Client: What surface does my 67-residue minibinder cover on its target, a peptidase M15C domain-containing protein from Bacteroidota?

Target: MGTWDKVTDERIATLDKRVQPFATRFINRVYTELGFTLRVTQGRRNIAEQNGFYAQGRTKPGKIITNAKGGYSYHNFGLALDVVVIKNGQADWTVLNKDIVRIAKEEGFEWGGDWKSFKDYPHFQMTFGQSLEQLRLQAGIK

Starting binder: MKLIITEEIYEKIKKDFLKQFNPKNDKLFIPILWNLYKKYYGTDDPDLFSEKYKIVIEVLYEELKKR

Co-folded model of the target and the binder:
Amino acid sequence: MGTWDKVTDERIATLDKRVQPFATRFINRVYTELGFTLRVTQGRRNIAEQNGFYAQGRTKPGKIITNAKGGYSYHNFGLALDVVVIKNGQADWTVLNKDIVRIAKEEGFEWGGDWKSFKDYPHFQMTFGQSLEQLRLQAGIK
Amino acid sequence: MKLIITEEIYEKIKKDFLKQFNPKNDKLFIPILWNLYKKYYGTDDPDLFSEKYKIVIEVLYEELKKR
Repeated sequence: MGTWDKVTDERIATLDKRVQPFATRFINRVYTELGFTLRVTQGRRNIAEQNGFYAQGRTKPGKIITNAKGGYSYHNFGLALDVVVIKNGQADWTVLNKDIVRIAKEEGFEWGGDWKSFKDYPHFQMTFGQSLEQLRLQAGIK
Repeated sequence: MKLIITEEIYEKIKKDFLKQFNPKNDKLFIPILWNLYKKYYGTDDPDLFSEKYKIVIEVLYEELKKR
């Protein structure tokens, strides 16, 4: 079963297969229970592309623009997604309604807005108890 | 379409962001950044914005810690 949005369906399909059904339920429950349309703006993120950005200002010319290597985000392993509320055809990047966050947690997601140091309010993840270090080792990434 | 971050655009966004952002109201971090990305990239595509802010968000956070 898909969601309200074909692009969202395509991005959910990039996630770890264990995450996909819960991501679909999250989006659909927010729609049916609360009347909000959530768009997934990021699913799986390419590791090689991230490393390309990381190289700027280090092994490549230019200024440093990121401190994040590939493999240092759950997005790189299909275990995270970012969402935004679409309201009247426009993105609403204000902090998500508390009931949206509640539904995500009921489906098993952790929320980046709960982080202590650097909050990432659009971000949700499901890690299955695996650390980023473990995931990097399994993928052969330093 | 791939994300392209030029040094010039990055510096303009960073400079304007640091003038506008109040650390006591961290909930405005993303909304302010969104408006600046629309201004300098000329787009209201939330997918493209989501890609761009993730790349620079950590560096912006480190700049805030220095202040």

Consultant: It spans target strands carrying T41 and D82 and loops bearing I65, W93, F118 and D120, mainly with its second and third helices. All structures and binding changes here are computed predictions, unconfirmed by measurement.

Client: The starting binder is the running best. Its E11 grazes target K63, and its S50 hydrogen-bonds to target T41. Is binding up, down or flat after E11N with S50R?

Consultant: Predicted down. R50 forms salt bridges with target D82 and D120, so the contacts don't explain the loss, and neither edit can be blamed individually.

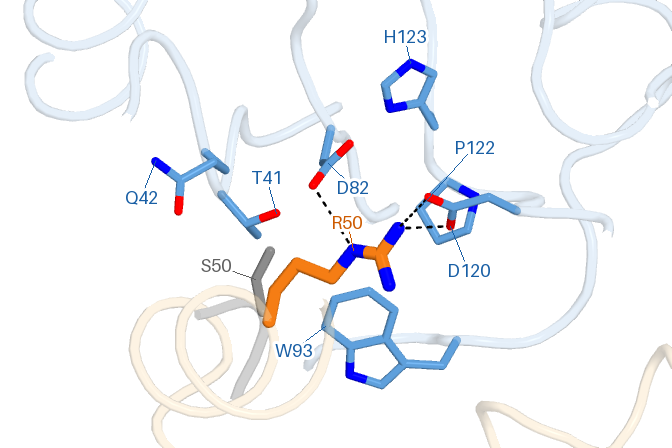
Binder edit S50R, old side chain gray and new orange, with target T41, D82, W93 and D120 in blue. The close-ups each come from a single predicted structure, whose polar contacts are dashed; only those that persist from model to model count as bonds in the text.

Client: Is binding enhanced by D26Q with P46Q? D26 hydrogen-bonds to target Y121, and P46 rests against target A91 and W93.

Consultant: No, it is predicted to diminish. Q26 only brushes Y121, and Q46 keeps just A91. Losing either the hydrogen bond or the tryptophan contact could be responsible.

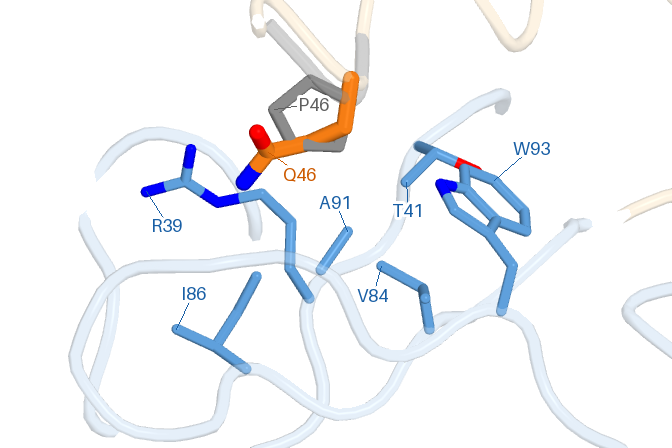
P46Q beside target A91 and W93.

Client: Binder Y53 hydrogen-bonds to target D120. Is Y53R worth synthesizing for tighter binding?

Consultant: No, predicted binding is far worse. Arginine near aspartate sounds favorable, but this mutant has no reliable bound arrangement from which to read a cause.

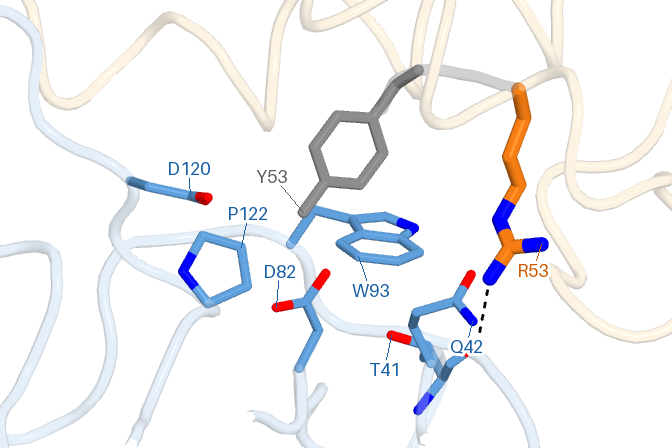
Y53R near target D82, D120 and P122.

Client: What is the expected effect of W34R with Y61K? W34 lies against target A91 and W93, while Y61 touches target F118 and hydrogen-bonds to the S117 backbone.

Consultant: Binding is expected to fall sharply, and the binder's placement becomes uncertain. Both edits trade aromatic packing for a flexible, charged side chain, and either might be costly.

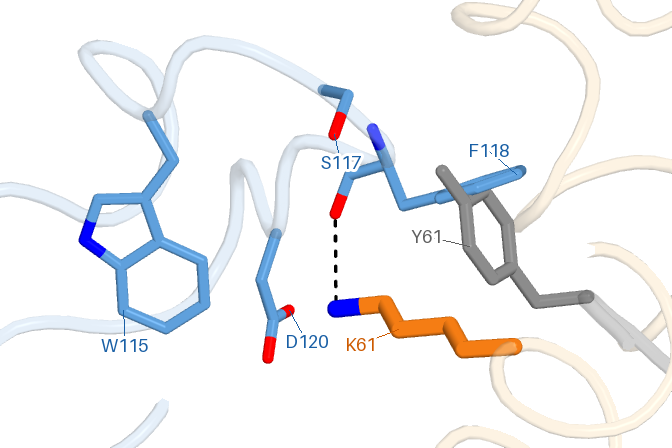
Y61K alongside target S117 and F118.

Client: Y10 just brushes target I64. Is Y10V an improvement over the running best?

Consultant: No, it's a predicted step backward. V10 grazes target I65 instead, and such faint contacts offer little explanation.

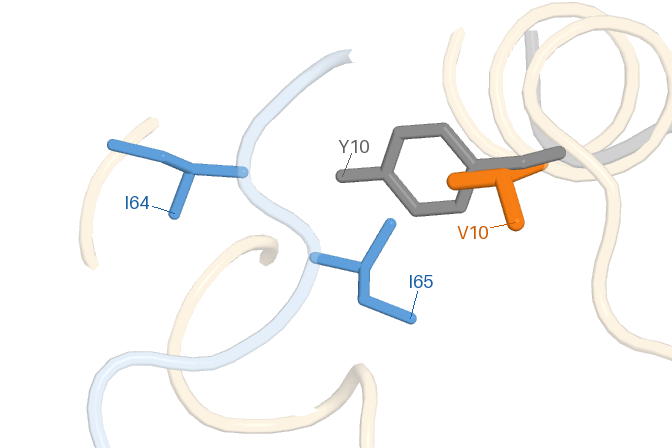
Y10V with target I64 and I65.

Client: W34I changes only the tryptophan lying on target A91 and W93. Up, down or flat?

Consultant: Far down in the prediction, with no dependable placement. Isoleucine is still hydrophobic, which suggests this position needs the reach or broad face of the ring.

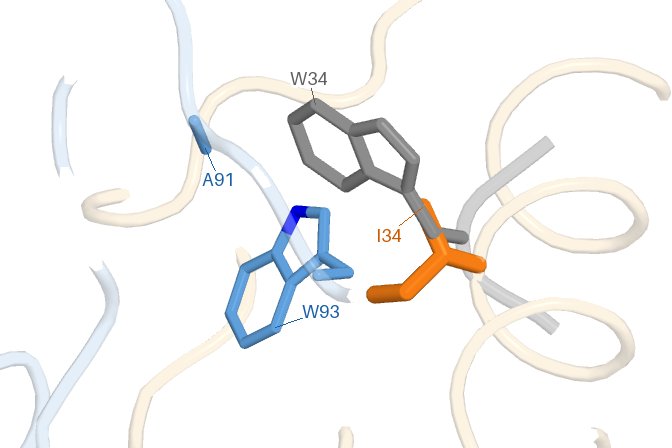
W34I next to target A91 and W93.

Client: I30 nestles against target W93 and P122. Does I30V enhance binding?

Consultant: No, modelled binding is essentially unaltered. Valine keeps both contacts, so the missing methyl group seems dispensable.

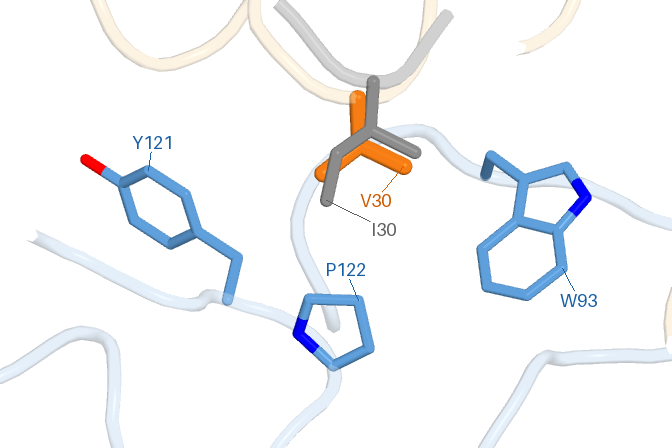
I30V facing target W93 and P122.

Client: Is I30Y, at that same W93 and P122 patch, worth synthesizing?

Consultant: Probably not; predicted binding looks unchanged. Tyrosine retains the packing and hydrogen-bonds to target D120, but binder I55 loses target I65, perhaps cancelling any benefit.

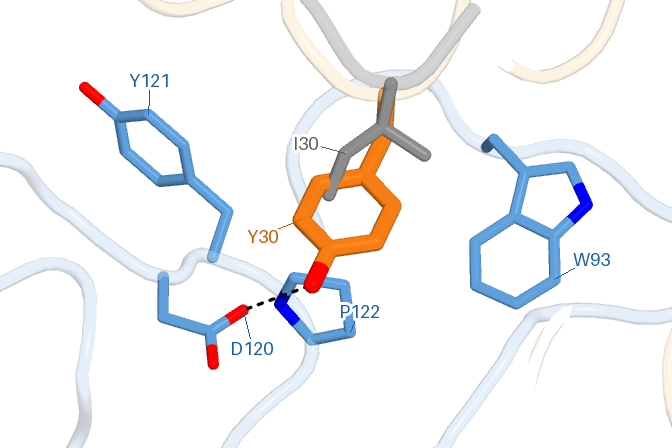
I30Y among target W93, D120 and P122.

Client: E7 leans on target K63. What should I expect from E7M?

Consultant: No effect on binding is expected. Methionine keeps K63 and adds target I65, apparently too small a gain to matter.

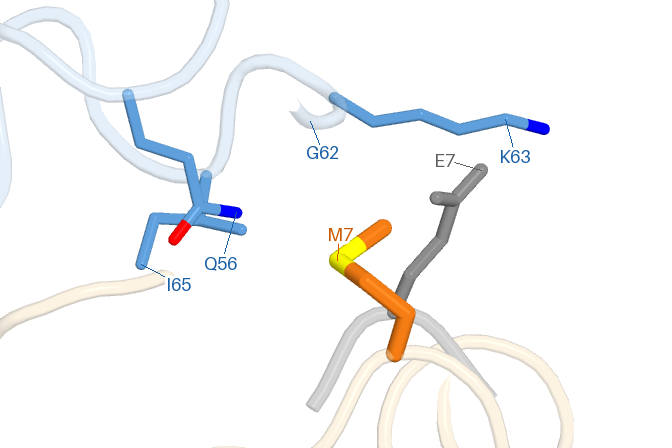
E7M beside target K63 and I65.

Client: Does E7Y with P46R improve on the running best? E7 meets target K63, and P46 meets target A91 and W93.

Consultant: No, it's a large predicted step backward, without a trustworthy complex. Arginine may fit poorly where compact proline sits, but the tyrosine could also be at fault.

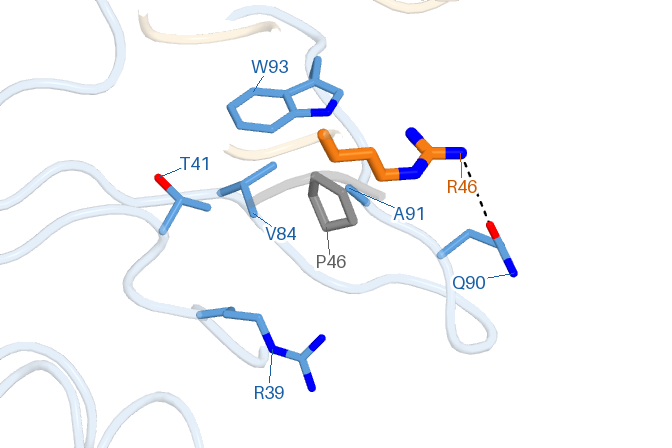
P46R near target R39, A91 and W93.

Client: Back at the isoleucine on target W93 and P122, is binding up, down or flat after I30H?

Consultant: Predicted down, although both contacts persist. Since valine and tyrosine are tolerated, histidine's greater polarity is a likelier cause than its size.

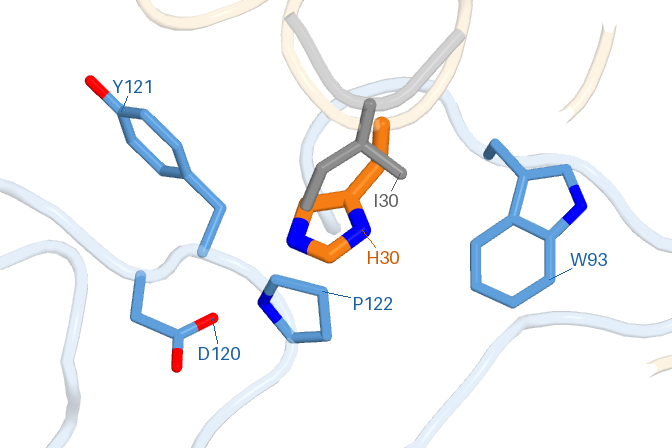
I30H against target W93 and P122.

Client: E51 sits near the like-charged target E49, and Y53 hydrogen-bonds to target D120. Is binding enhanced by E51K with Y53R?

Consultant: Yes, it is predicted to be, and this mutant replaces the start as the running best. K51 forms a salt bridge with E49 and touches target Q42. R53 pairs with target D82 and D120 and rests on P122. Because Y53R alone fares so badly, E51K makes the difference in this setting, plausibly by turning repulsion into attraction.

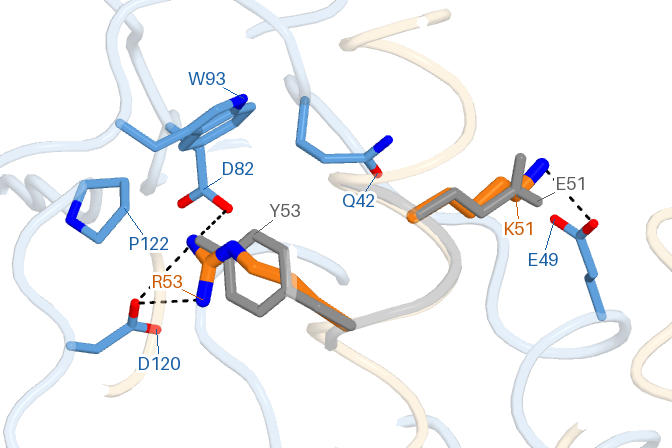
E51K and Y53R with target Q42, E49, D82 and D120.

Client: Is it worth adding I5V and E62M? I5 contacts target I65, and E62 skims target N67 and F118.

Consultant: No, expect weaker binding. V5 keeps I65 and makes a backbone hydrogen bond to target Q56, while M62 hardly engages. Binder Y10, E11 and K51 shift or lose packing, which may contribute, though neither edit is isolated.

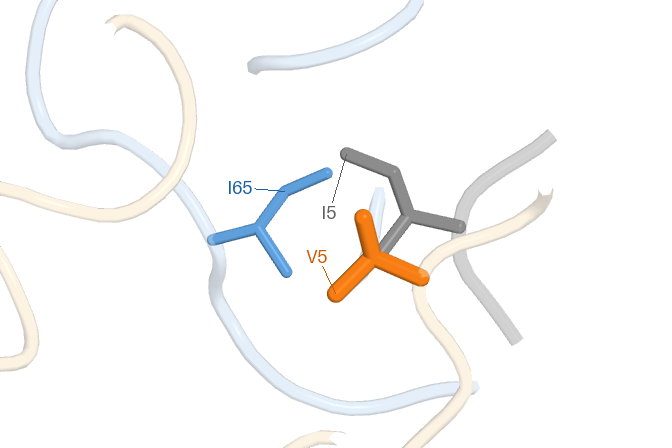
I5V beside target I65.

Client: What is the expected effect of D47E with K54E? D47 forms salt bridges with target R11 and R39. K54 does so with target D82 and D120, and hydrogen-bonds to H75 and H123.

Consultant: Binding is expected to diminish greatly, with no credible docked structure. Placing an acid between two aspartates is the likelier culprit, though lengthening D47 could disturb its pairings too.

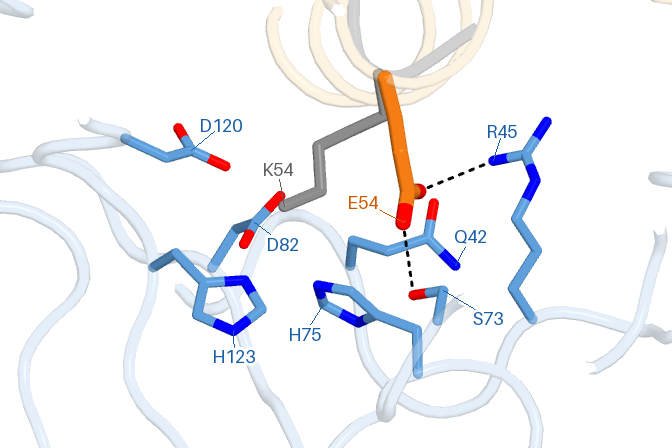
K54E amid target H75, D82, D120 and H123.

Client: K27 lies along target V95 and Y121. Is K27E an improvement?

Consultant: No, it's predicted to be on par, so K27 stays. Glutamate still touches V95, suggesting that charge matters little here.

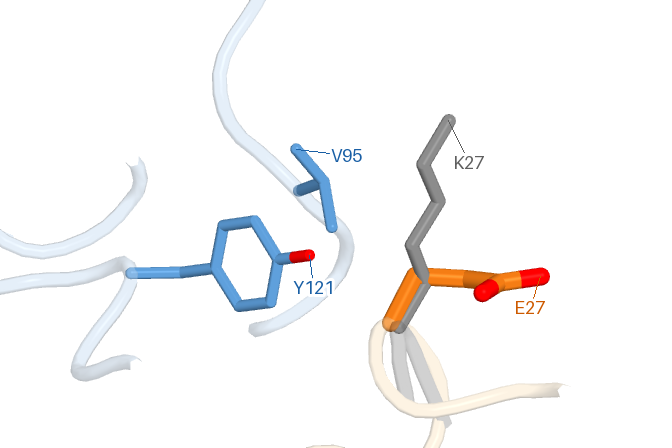
K27E by target V95 and Y121.

Client: In the running best, I57 only grazes target K119. Up, down or flat after I57R?

Consultant: Predicted up, and the edit is carried forward. R57 forms a salt bridge with target D120, lies against F118 and hydrogen-bonds to the backbones of F118 and K119. Its long, charged side chain probably reaches polar groups that isoleucine cannot use.

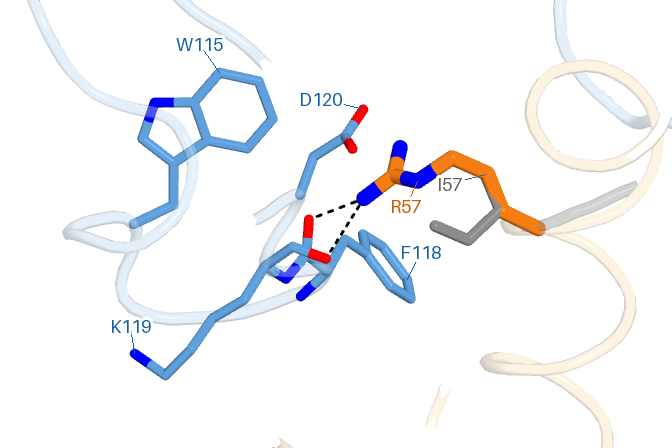
I57R with target F118, K119 and D120.

Client: K51 pairs with target E49. Does reverting it, K51E, enhance binding?

Consultant: No, computed binding is essentially unaltered, and K51 stays. E51 loses the salt bridge and merely skims target Q42 and R45. Perhaps with R57 present, the binder depends less on this charge.

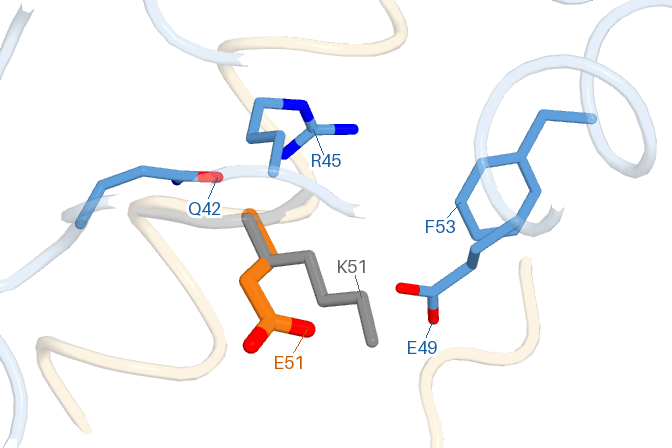
K51E near target Q42, R45 and E49.

Client: Is K54L worth synthesizing? It removes the lysine held by target H75, D82, D120 and H123.

Consultant: No, it is predicted to bind worse. Leucine settles against target Q42 and R45, which apparently cannot repay the lost salt bridges and hydrogen bonds.

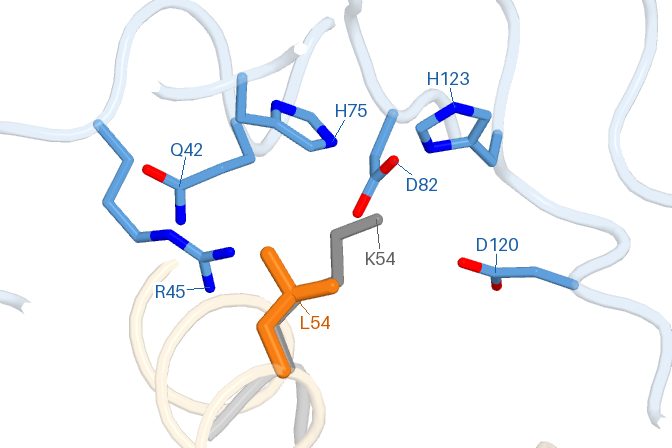
K54L among target Q42, R45, D82 and D120.

Client: Binder K52 makes no lasting target contact. What is the expected effect of K52F?

Consultant: It is expected to enhance binding, and becomes part of the running best. F52 has no stable target contact either. Elsewhere, binder I5 gains target F53 and a backbone hydrogen bond to Q56, while binder P46 loses target W93. The effect may be indirect, through the binder's own packing, but the contacts don't establish that.

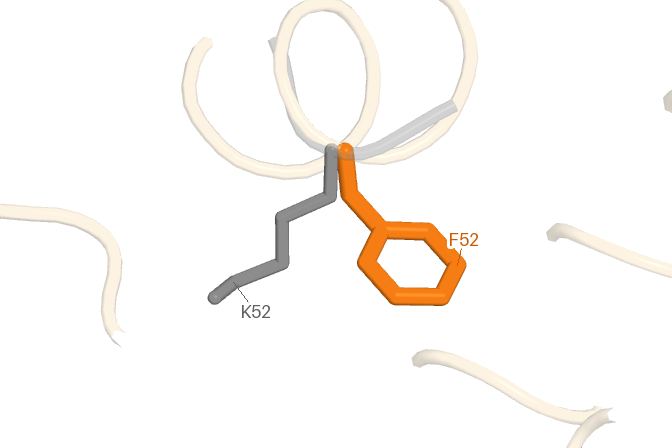
K52F, with no target residue near enough to draw.

Client: Which design is best overall?

Consultant: The one carrying E51K, K52F, Y53R and I57R. It is predicted to bind far better than the start, with a confidently modelled interface.

Final binder: MKLIITEEIYEKIKKDFLKQFNPKNDKLFIPILWNLYKKYYGTDDPDLFSKFRKIVREVLYEELKKR

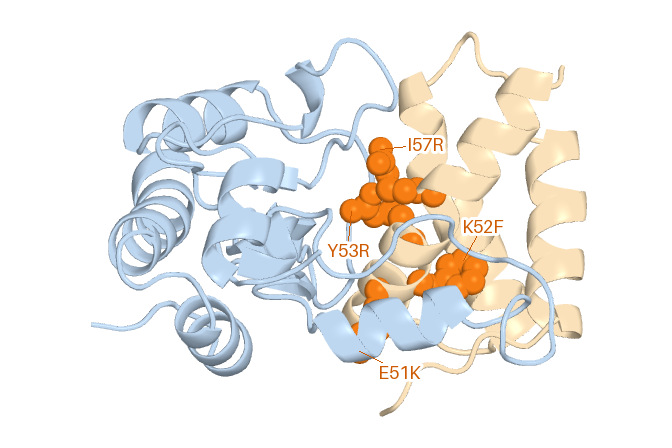
The final complex, with the target pale blue, the binder pale orange and the changed side chains as orange spheres.

Client: So what does this target want from a binder?

Consultant: The predictions favor positive side chains on the third helix facing target D82 and D120: lysine at 54, arginine at 57 and, conditionally, arginine at 53. Y53R is harmful alone and helpful alongside E51K, although K51 looks replaceable once R57 is present.

Around that charged center, they favor keeping binder W34 against target W93, and a largely nonpolar side chain at 30, where isoleucine, valine and tyrosine fare alike. Phenylalanine is preferred to lysine at 52, away from the contact surface, while positions 7 and 27 tolerate some change. Binder D47 pairs with target R11 and R39, and binder I55 and V59 cover target I65 and T66, though their individual contributions are untested.

The predictions argue against removing the charge at 54, shrinking W34 or Y10, and putting histidine at 30. Changes at 46, 50 and 61 also merit caution, with the caveat that each appears only alongside a second edit.